Antibody variants against a BrnT family toxin

How does one antibody accommodate both a greasy surface and a string of charges? That is the problem on this bacterial BrnT family toxin, where a leucine-rich helix lies beside loops carrying acidic, basic and aromatic side chains. Every structure and binding outcome here comes from computation, and none has been measured.

The target sequence: MKRQSDFEWDSEKDKSNQKKHGVSFALAQLAFLDEHRVILEDLEHSRDEKRYYCLGRIADGIMTVRFTYRQDKIKIIGAGYWRKGKQIYERENKIHG

The starting antibody Fv: VH: QVQLVQSGAEVKKPGASVKVSCKASGYTFTSYGINWMRQAPGQGLEWMGWIDPYNGSTTYADKFQGRVTFTLDTSISTAYMELSRLRSDDTAVYYCARGRVLVRGQLIGKWGQGTLVTVSS VL: DVVMTQSPLSLPVTLGQPASISCRSSQSLLHSDGLTYLHWYLQKPGQSPQLLIYLVPYEGWGVPDRFSGSGSGTDFTLKISRVEAEDVGVYYCMQSLQYPLTFGQGTKLEIK

Backbone model:
């Protein structure tokens, strides 16, 4: 029996994210392929379940991906191209511009 | 750093079997798929199949079904490919490669250094 | 099986000049999820393949920006804006939409 992917998400949240932010979670999983990705805990939203951001390069942009860890998987819960995430990524990787 | 280190070159006679090892390091072995490819001298790449170290499941390309077996020893983070009933046209460099399992398909990134298997009569 | 066809199979290029390699698939590689399941690899002399472009057009990490991938559902192009000596090798396209995973025949790039 094959393992399901390293990623999972709620399909209705994916549709909502596409509507609101123009980004699919299928695309968002690519942020995790960036070897220079930055992982940060979202302390403001980590109450009962720890939440994280992955900041990763996809094409010419830095995508911010909100996620949680579920056992062996990354559960994507939101994604978009946000200026603050880009700024943090560039600072942590010593990129100016 | 991710490394896939394969066993050394082998010379075999027709009808024999060969077992190539692929030792992984620098990552959680059970979290990624292991794909096997081969490349005959002067020729292109051919996918043979893959094994998922998470649960041991295998997928073999139809061409190799019945002759190839993928196995694991997770205690030493090692994958194996065994090809039986060798023929001279099985002479090739055999590669293992790590695949990140996406929601759809795999992304094959890191490859081992290759293992030359020569089958001569 | 999805058949991948590359052209040219041999590509002599003058150092510093652009190069372009074509790959055609027998079926569309664009999935309804919006991703295109076409990848490019470079195999330098004596080395194992290395990933250049994944899920066209995305570049692998550490890949020089002179490499770019583009394409529509069945027709794909890898471009090198200015060829350098280190770019010599065999380029392969590969599709991962369906098993078995299949490669093009390879394009050997040489400096003339």
């Amino acid at each position: 029996m094959k393992r399901q992917s390293d990623f999972e998400w709620d399909s209705e949240k994916d549709k909502s994210n596409q509507k609101k932010h123009g980004v699919s979670f299928a695309l968002a999983q690519l942020a995790f392929l960036d070897e220079h990705r930055v992982i940060l805990e979202d302390l403001e939203h980590s109450r009962d379940e720890k939440r994280y951001y992955c900041l990763g390069r996809i094409a010419d942009g830095i995508m911010t991906v909100r996620f949680t860890y579920r056992q062996d998987k990354i559960k994507i819960i939101g994604a978009g191209y946000w200026r603050k995430g880009k700024q943090i990524y560039e600072r942590e990787n010593k990129i100016h511009g | 750093q991710v490394q896939l280190v394969q066993s050394g070159a082998e010379v075999k006679k027709p009808g024999a079997s060969v077992k190539v090892s692929c030792k992984a390091s620098g990552y959680t072995f059970t979290s990624y798929g292991i794909n096997w490819m081969r490349q005959a001298p002067g020729q292109g790449l051919e996918w043979m199949g893959w094994i998922d170290p998470y649960n041991g499941s295998t997928t073999y390309a139809d061409k190799f079904q019945g002759r190839v077996t993928f196995t694991l020893d997770t205690s030493i983070s090692t994958a194996y490919m065994e090809l039986s009933r060798l023929r001279s046209d099985d002479t090739a460099v055999y590669y293992c490669a790590r695949g990140r399992v996406l929601v759809r398909g795999q992304l094959i990134g890191k490859w081992g250094q290759g293992t030359l298997v020569t089958v001569s009569s | 099986d999805v058949v991948m066809t590359q052209s040219p199979l041999s590509l002599p290029v003058t150092l510093g000049q652009p190069a372009s390699i074509s790959c055609r698939s027998s079926q569309s590689l664009l999935h309804s999820d919006g991703l295109t399941y076409l990848h490019w690899y470079l195999q330098k002399p004596g080395q194992s393949p290395q990933l250049l472009i994944y899920l066209v057009p995305y570049e692998g990490w550490g890949v020089p920006d002179r490499f770019s991938g583009s394409g529509s559902g069945t027709d794909f192009t890898l471009k090198i804006s200015r060829v350098e000596a280190e770019d010599v090798g065999v380029y392969y396209c590969m599709q991962s939409l369906q098993y078995p995973l299949t490669f093009g025949q390879g394009t050997k790039l040489e400096i003339k």

Numbering is sequential along each chain. Antibody residues carry VH or VL, and residues without a chain label are the target's. Each round modifies the reference, our best design so far, and is compared with it.

Round 1. What is modeled here is VH Y54R, in CDR-H2, and it appears to enhance binding. The tyrosine hydrogen-bonds to target D72, whereas the arginine only grazes it. A positive charge near an aspartate may help, but these contacts alone do not explain the gain. We carry the substitution forward.

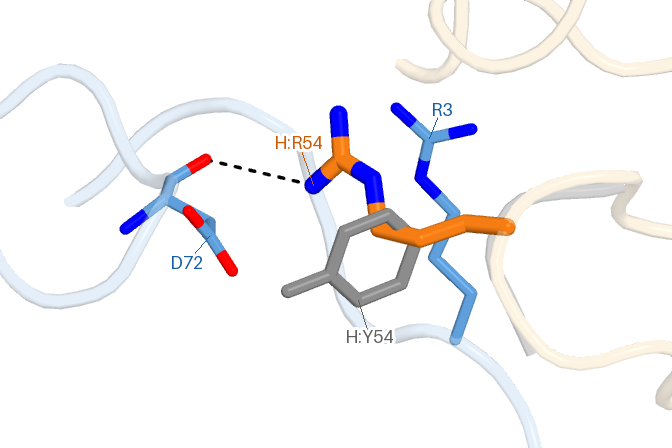
VH Y54R near target R3 and D72, with the old binder laid onto the new pose, the old side chain gray, the new one orange and target residues blue. Each close-up shows one of several predicted models, with close polar atoms joined by dashes; the text follows the consensus of the predictions, so the two can differ.

Round 2. With VH R104A, in CDR-H3, predicted binding comes out stronger than for the reference. The arginine has no steady partner, while the alanine version makes a backbone hydrogen bond with target R3, although VH V103 stops packing against Q29. Removing a long, positive side chain may let the loop settle beside R3, itself positive. This becomes the reference.

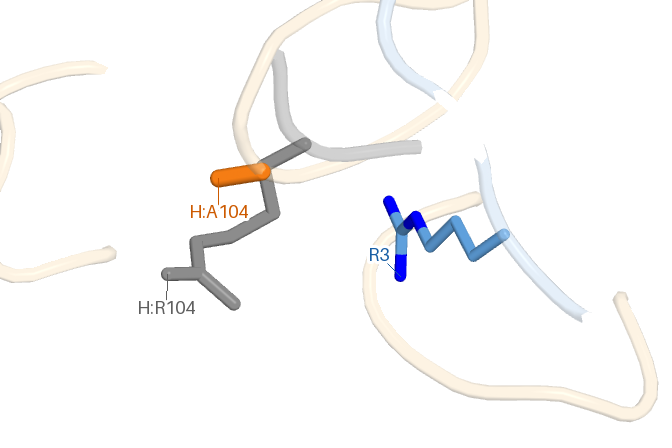
VH R104A beside target R3.

Round 3. The short version for VH R100G, in CDR-H3: likely far worse binding. The arginine forms a salt bridge with target D6 and rests against D6, F7 and L33, despite the like charge of R37 nearby. With glycine, the complex cannot be placed reliably, so we can only infer that losing those contacts, or loosening the loop, is costly. We keep the arginine.

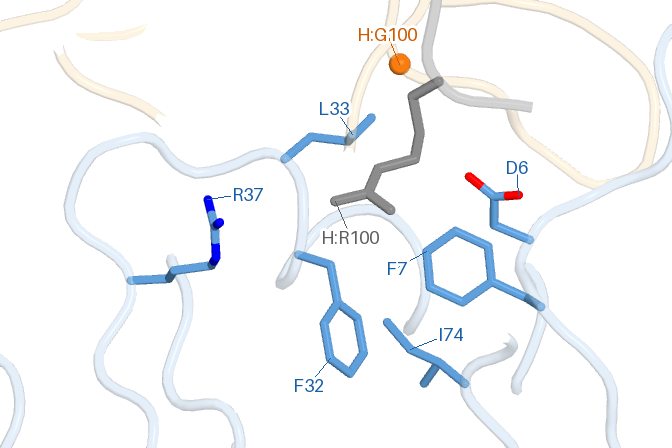
VH R100G among target D6, F7, L33 and R37.

Round 4. Once VH R54Y is introduced, the modeled interaction weakens. In the current reference, this arginine makes a salt bridge with target D6, lies against D72 and hydrogen-bonds to the D72 backbone. The restored tyrosine still touches and hydrogen-bonds to D72, which points to the missing salt bridge as the cost. The reference stands.

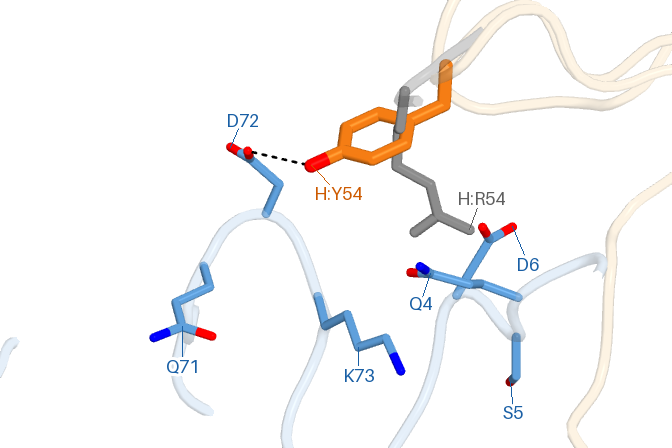
VH R54Y near target D6, Q71, D72 and K73.

Round 5. Here we model VH R54S, and it appears to impair binding. Serine is polar but short and uncharged, and it holds neither target D6 nor D72. Reach and charge both plausibly matter between these two acids, and arginine stays.

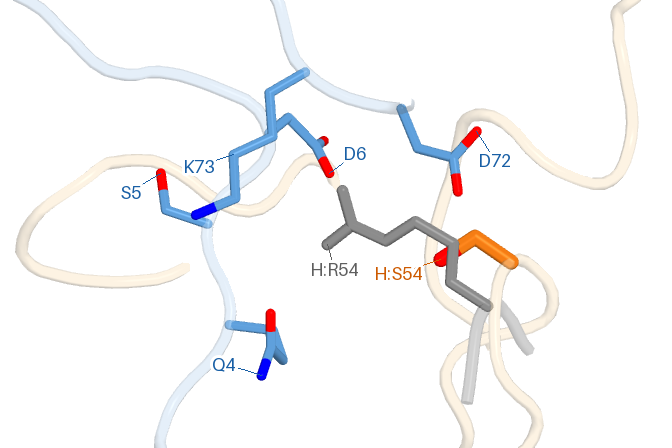
VH R54S near target S5, D6 and D72.

Round 6. With VH R54L+A104R, computed binding comes out far weaker than for the reference. Leucine leans on target R3 and D72 but offers no salt bridge or side-chain hydrogen bond. The returning arginine loses the backbone bond with R3, while VH L102 gains one with S5. Earlier rounds suggest that both substitutions contribute, and neither is kept.

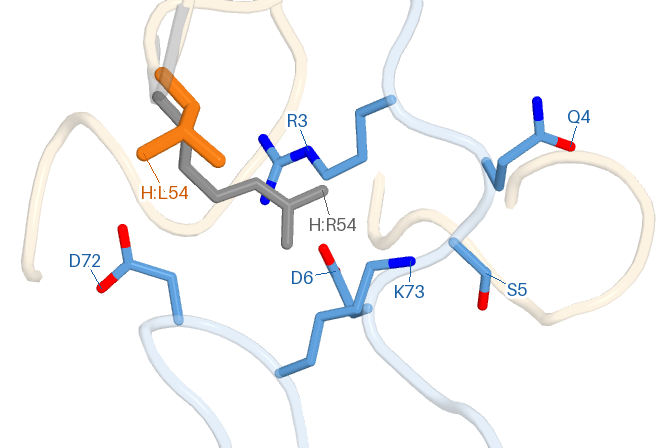
VH R54L near target R3, D6 and D72.

Round 7. The short version for VH G105Q + VL Y99R, in CDR-H3 and CDR-L3: likely much worse binding. The glycine brushes target R3 and the tyrosine packs against it, but neither replacement finds a steady partner. VH R54 also loses its hydrogen bond to D72, and VH R100 its packing with D6 and F7, despite new packing elsewhere with Q29 and L27. Crowding in the loop or repulsion from R3 could be responsible, and we cannot separate them. We drop both.

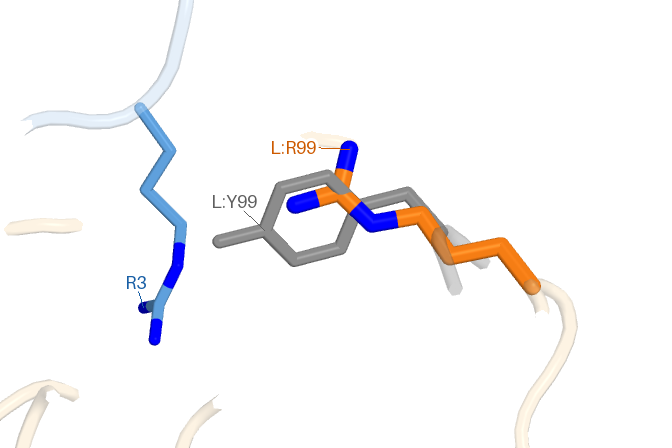
VL Y99R beside target R3.

Round 8. Once VH R100Y is introduced, the predicted interaction weakens sharply. Tyrosine retains target L33 but gives up F7 and the D6 salt bridge, and VL Y58 loses touch with I58. Bulk alone seems a poor replacement for a flexible chain with a charged tip, so the reference is unchanged.

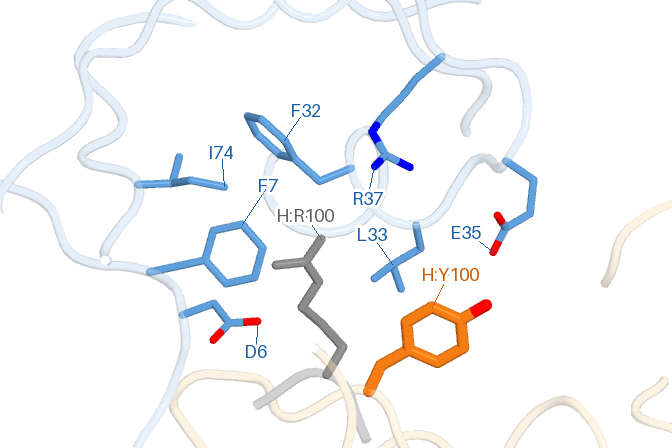
VH R100Y among target D6, F7, L33 and R37.

Round 9. What is modeled now is VH R54N+L107D, and it appears to impair binding. Asparagine still touches target D72 but loses the hydrogen bond there and the bridge to D6. The aspartate, in CDR-H3, keeps leucine's contact with L33, though it sets a charge against a nonpolar side chain. Either could outweigh the new hydrogen bonds linking VH Y32 to R37 and VH V101 to S5. Neither goes forward.

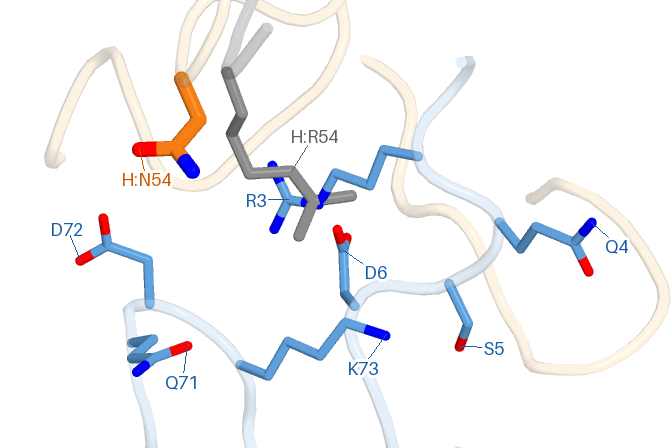
VH R54N near target R3, D6 and D72.

Round 10. With VH S31T, in CDR-H1, predicted binding comes out about equal to the reference. Both side chains only skim target D6, so the extra methyl group probably has little to do. A hydrogen bond appears between VH N55 and Q4 without evident benefit. We stay with serine.

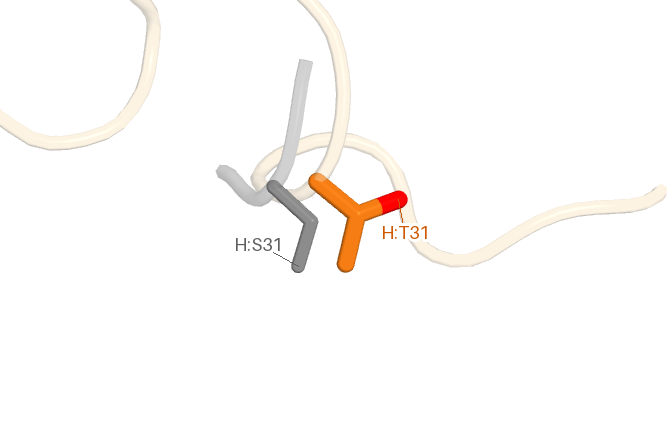
VH S31T, with no target residue close enough to be drawn.

Round 11. The short version for VH L107V: likely better binding. Both side chains sit against target L33, and with valine, VH Y32 gains a hydrogen bond to R37. Perhaps the shorter side chain lets its neighbors adjust while preserving a nonpolar contact. That bond also appears in round 9, so it is no guarantee of improvement. Valine joins the reference.

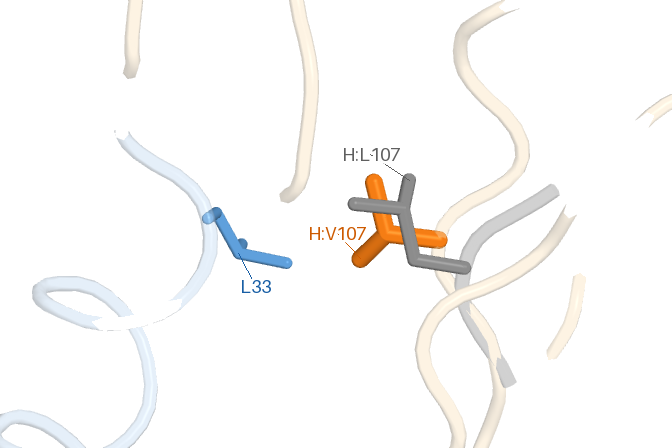
VH L107V beside target L33.

Round 12. Once VH V101G is introduced in CDR-H3, the modeled interaction persists at about the same strength. Packing with target S5 goes, and VH W50 picks up a contact with Q4. The backbone hydrogen bonds with D6 survive, suggesting that the main chain does most of the work here. The reference keeps valine.

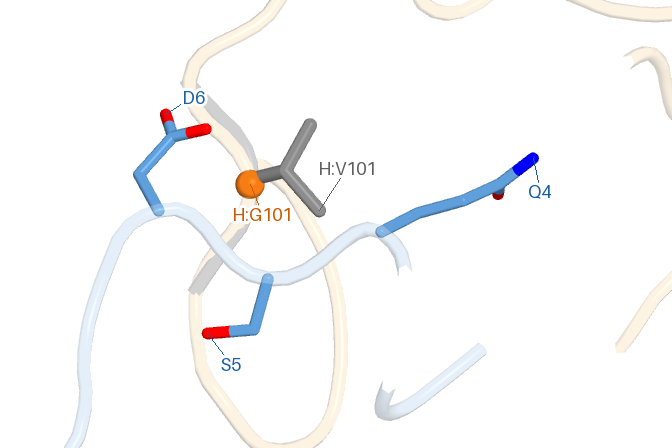
VH V101G alongside target Q4, S5 and D6.

Round 13. Here we model VL S96D, in CDR-L3, and it appears to impair binding. The serine has no stable contact, whereas the aspartate forms a salt bridge with target R3, and VL W61 gains packing with D34. These contacts do not explain the loss, though stripping water from a carboxylate may cost more than the bridge repays. Serine stays.

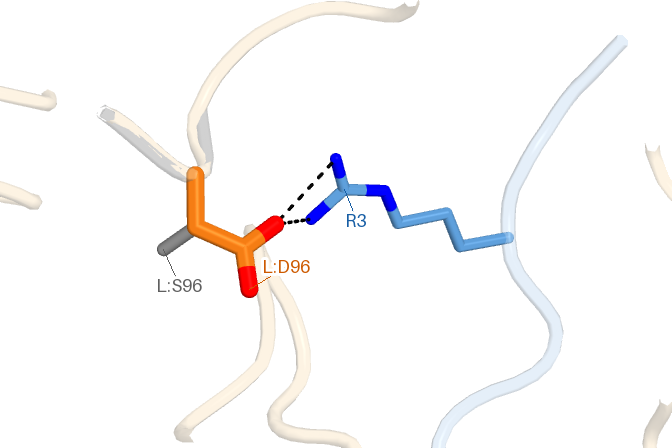
VL S96D beside target R3.

Round 14. With VH D52N + VL Y54H, computed binding comes out stronger than for the reference. In CDR-H2, asparagine removes a negative charge and, like the aspartate, only grazes target Q4. In the VL framework, histidine keeps tyrosine's contact with L33 but lets go of L30, while VL L35 gains L27. The contacts give no clear explanation, and neither substitution can take the credit alone. Both are carried forward.

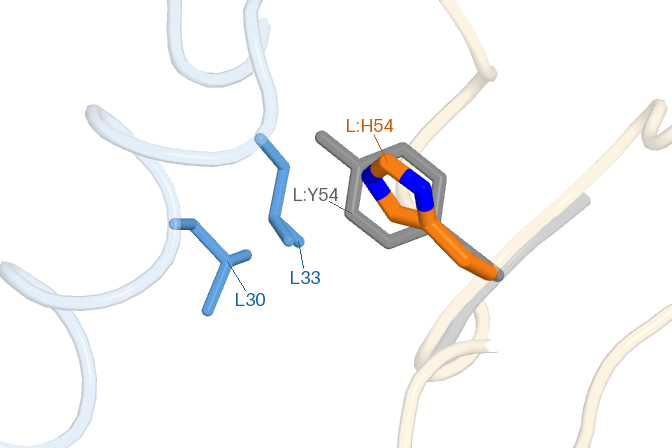
VL Y54H beside target L30 and L33.

Round 15. The short version for VH V101I+L102W, both in CDR-H3: likely far worse binding. Isoleucine adds target Q4 and keeps the backbone bonds with D6, but loses the one with S5. Tryptophan extends beyond leucine's F7 and Q29 to L30 and L33. Meanwhile VL L35 loses L30, and VH S57 its hydrogen bond to Q4. The larger side chains may be displacing useful neighbors, and we keep neither.

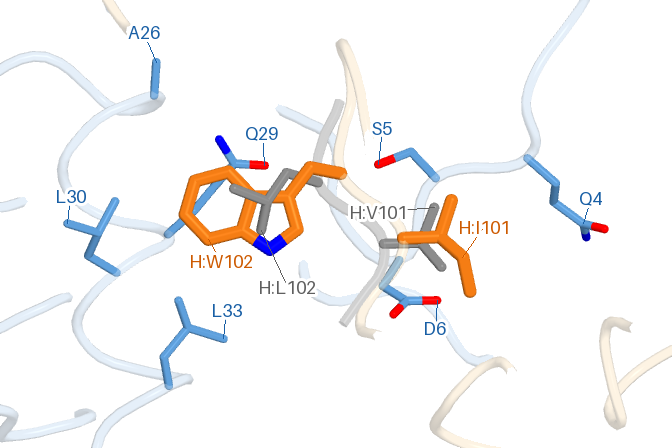
VH V101I+L102W among target Q4, S5, D6, Q29, L30 and L33.

Round 16. Once VH R100I is introduced, the predicted interaction weakens. Isoleucine preserves the packing with target F7 and L33, which may be why it costs less than glycine or tyrosine. It does not engage D6, however, and removing the like charge near R37 apparently fails to compensate. Arginine remains.

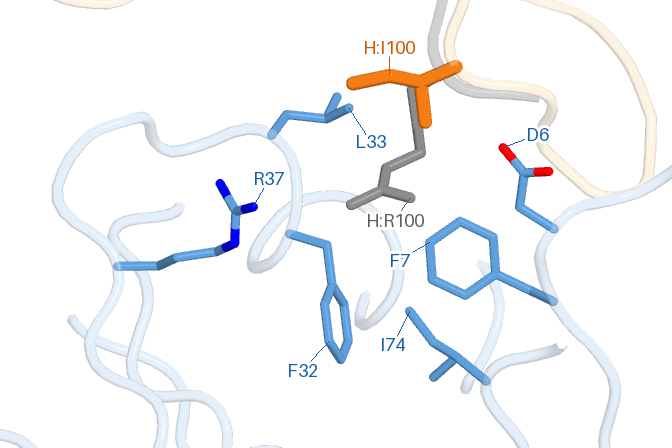
VH R100I among target D6, F7, L33 and R37.

Round 17. What is modeled in this case is VH G105L, and it appears to impair binding severely. Glycine lightly touches target M1, while leucine makes no lasting contact. VH S57 loses its hydrogen bond to Q4, although VH L102 gains a backbone bond with S5. Together with round 7, this suggests that the loop needs glycine's small size or backbone freedom. We keep glycine.

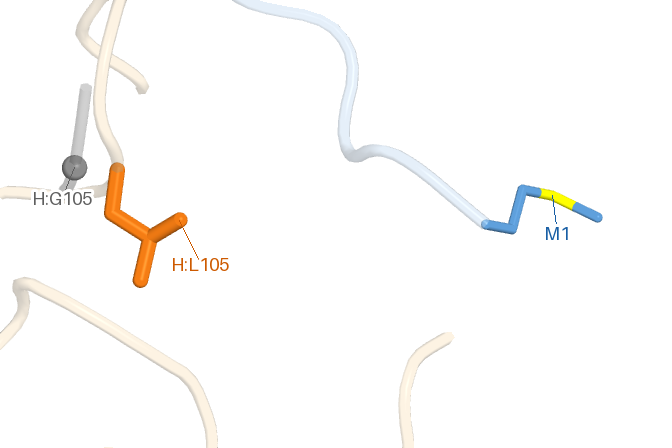
VH G105L near target M1.

The best design overall is the reference from round 14, which carries VH D52N+Y54R+R104A+L107V and VL Y54H. It is predicted to bind far better than the start, with a confidently modeled interface.

Its sequence: VH: QVQLVQSGAEVKKPGASVKVSCKASGYTFTSYGINWMRQAPGQGLEWMGWINPRNGSTTYADKFQGRVTFTLDTSISTAYMELSRLRSDDTAVYYCARGRVLVAGQVIGKWGQGTLVTVSS VL: DVVMTQSPLSLPVTLGQPASISCRSSQSLLHSDGLTYLHWYLQKPGQSPQLLIHLVPYEGWGVPDRFSGSGSGTDFTLKISRVEAEDVGVYYCMQSLQYPLTFGQGTKLEIK

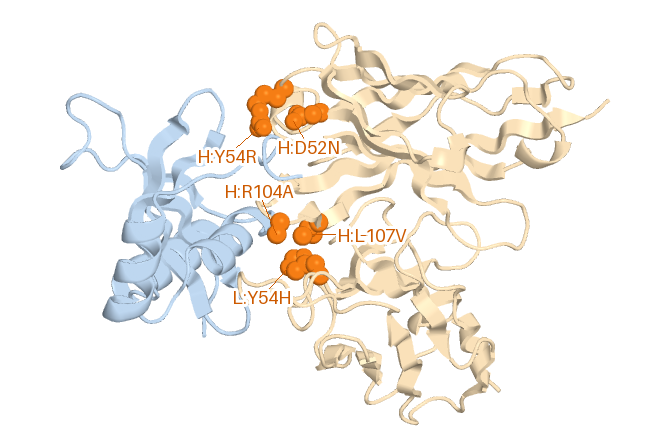
The whole final complex, with the target pale blue, the binder pale orange and the side chains that differ from the start as orange spheres.

So what does this target want? The predictions favor long, positive side chains around target D6: arginine at VH 54, which also reaches D72, and at VH 100, which also covers F7 and L33. They favor a CDR-H3 that makes backbone hydrogen bonds with S5 and D6, with moderate nonpolar residues at VH 102 and 103 against F7, alanine over arginine at VH 104, glycine at VH 105 and valine at VH 107. On the helix, VL L35, L55 and Y58 supply aliphatic and aromatic cover around target L30, and VL H54, favored in combination with VH N52, meets L33.

The predictions argue against trading either bridging arginine for a neutral residue, enlarging VH 101 and 102 together, adding a bulky side chain at VH 105 or placing aspartate at VL 96. In these models, a new contact seems to help only when it outweighs what is disturbed to make it.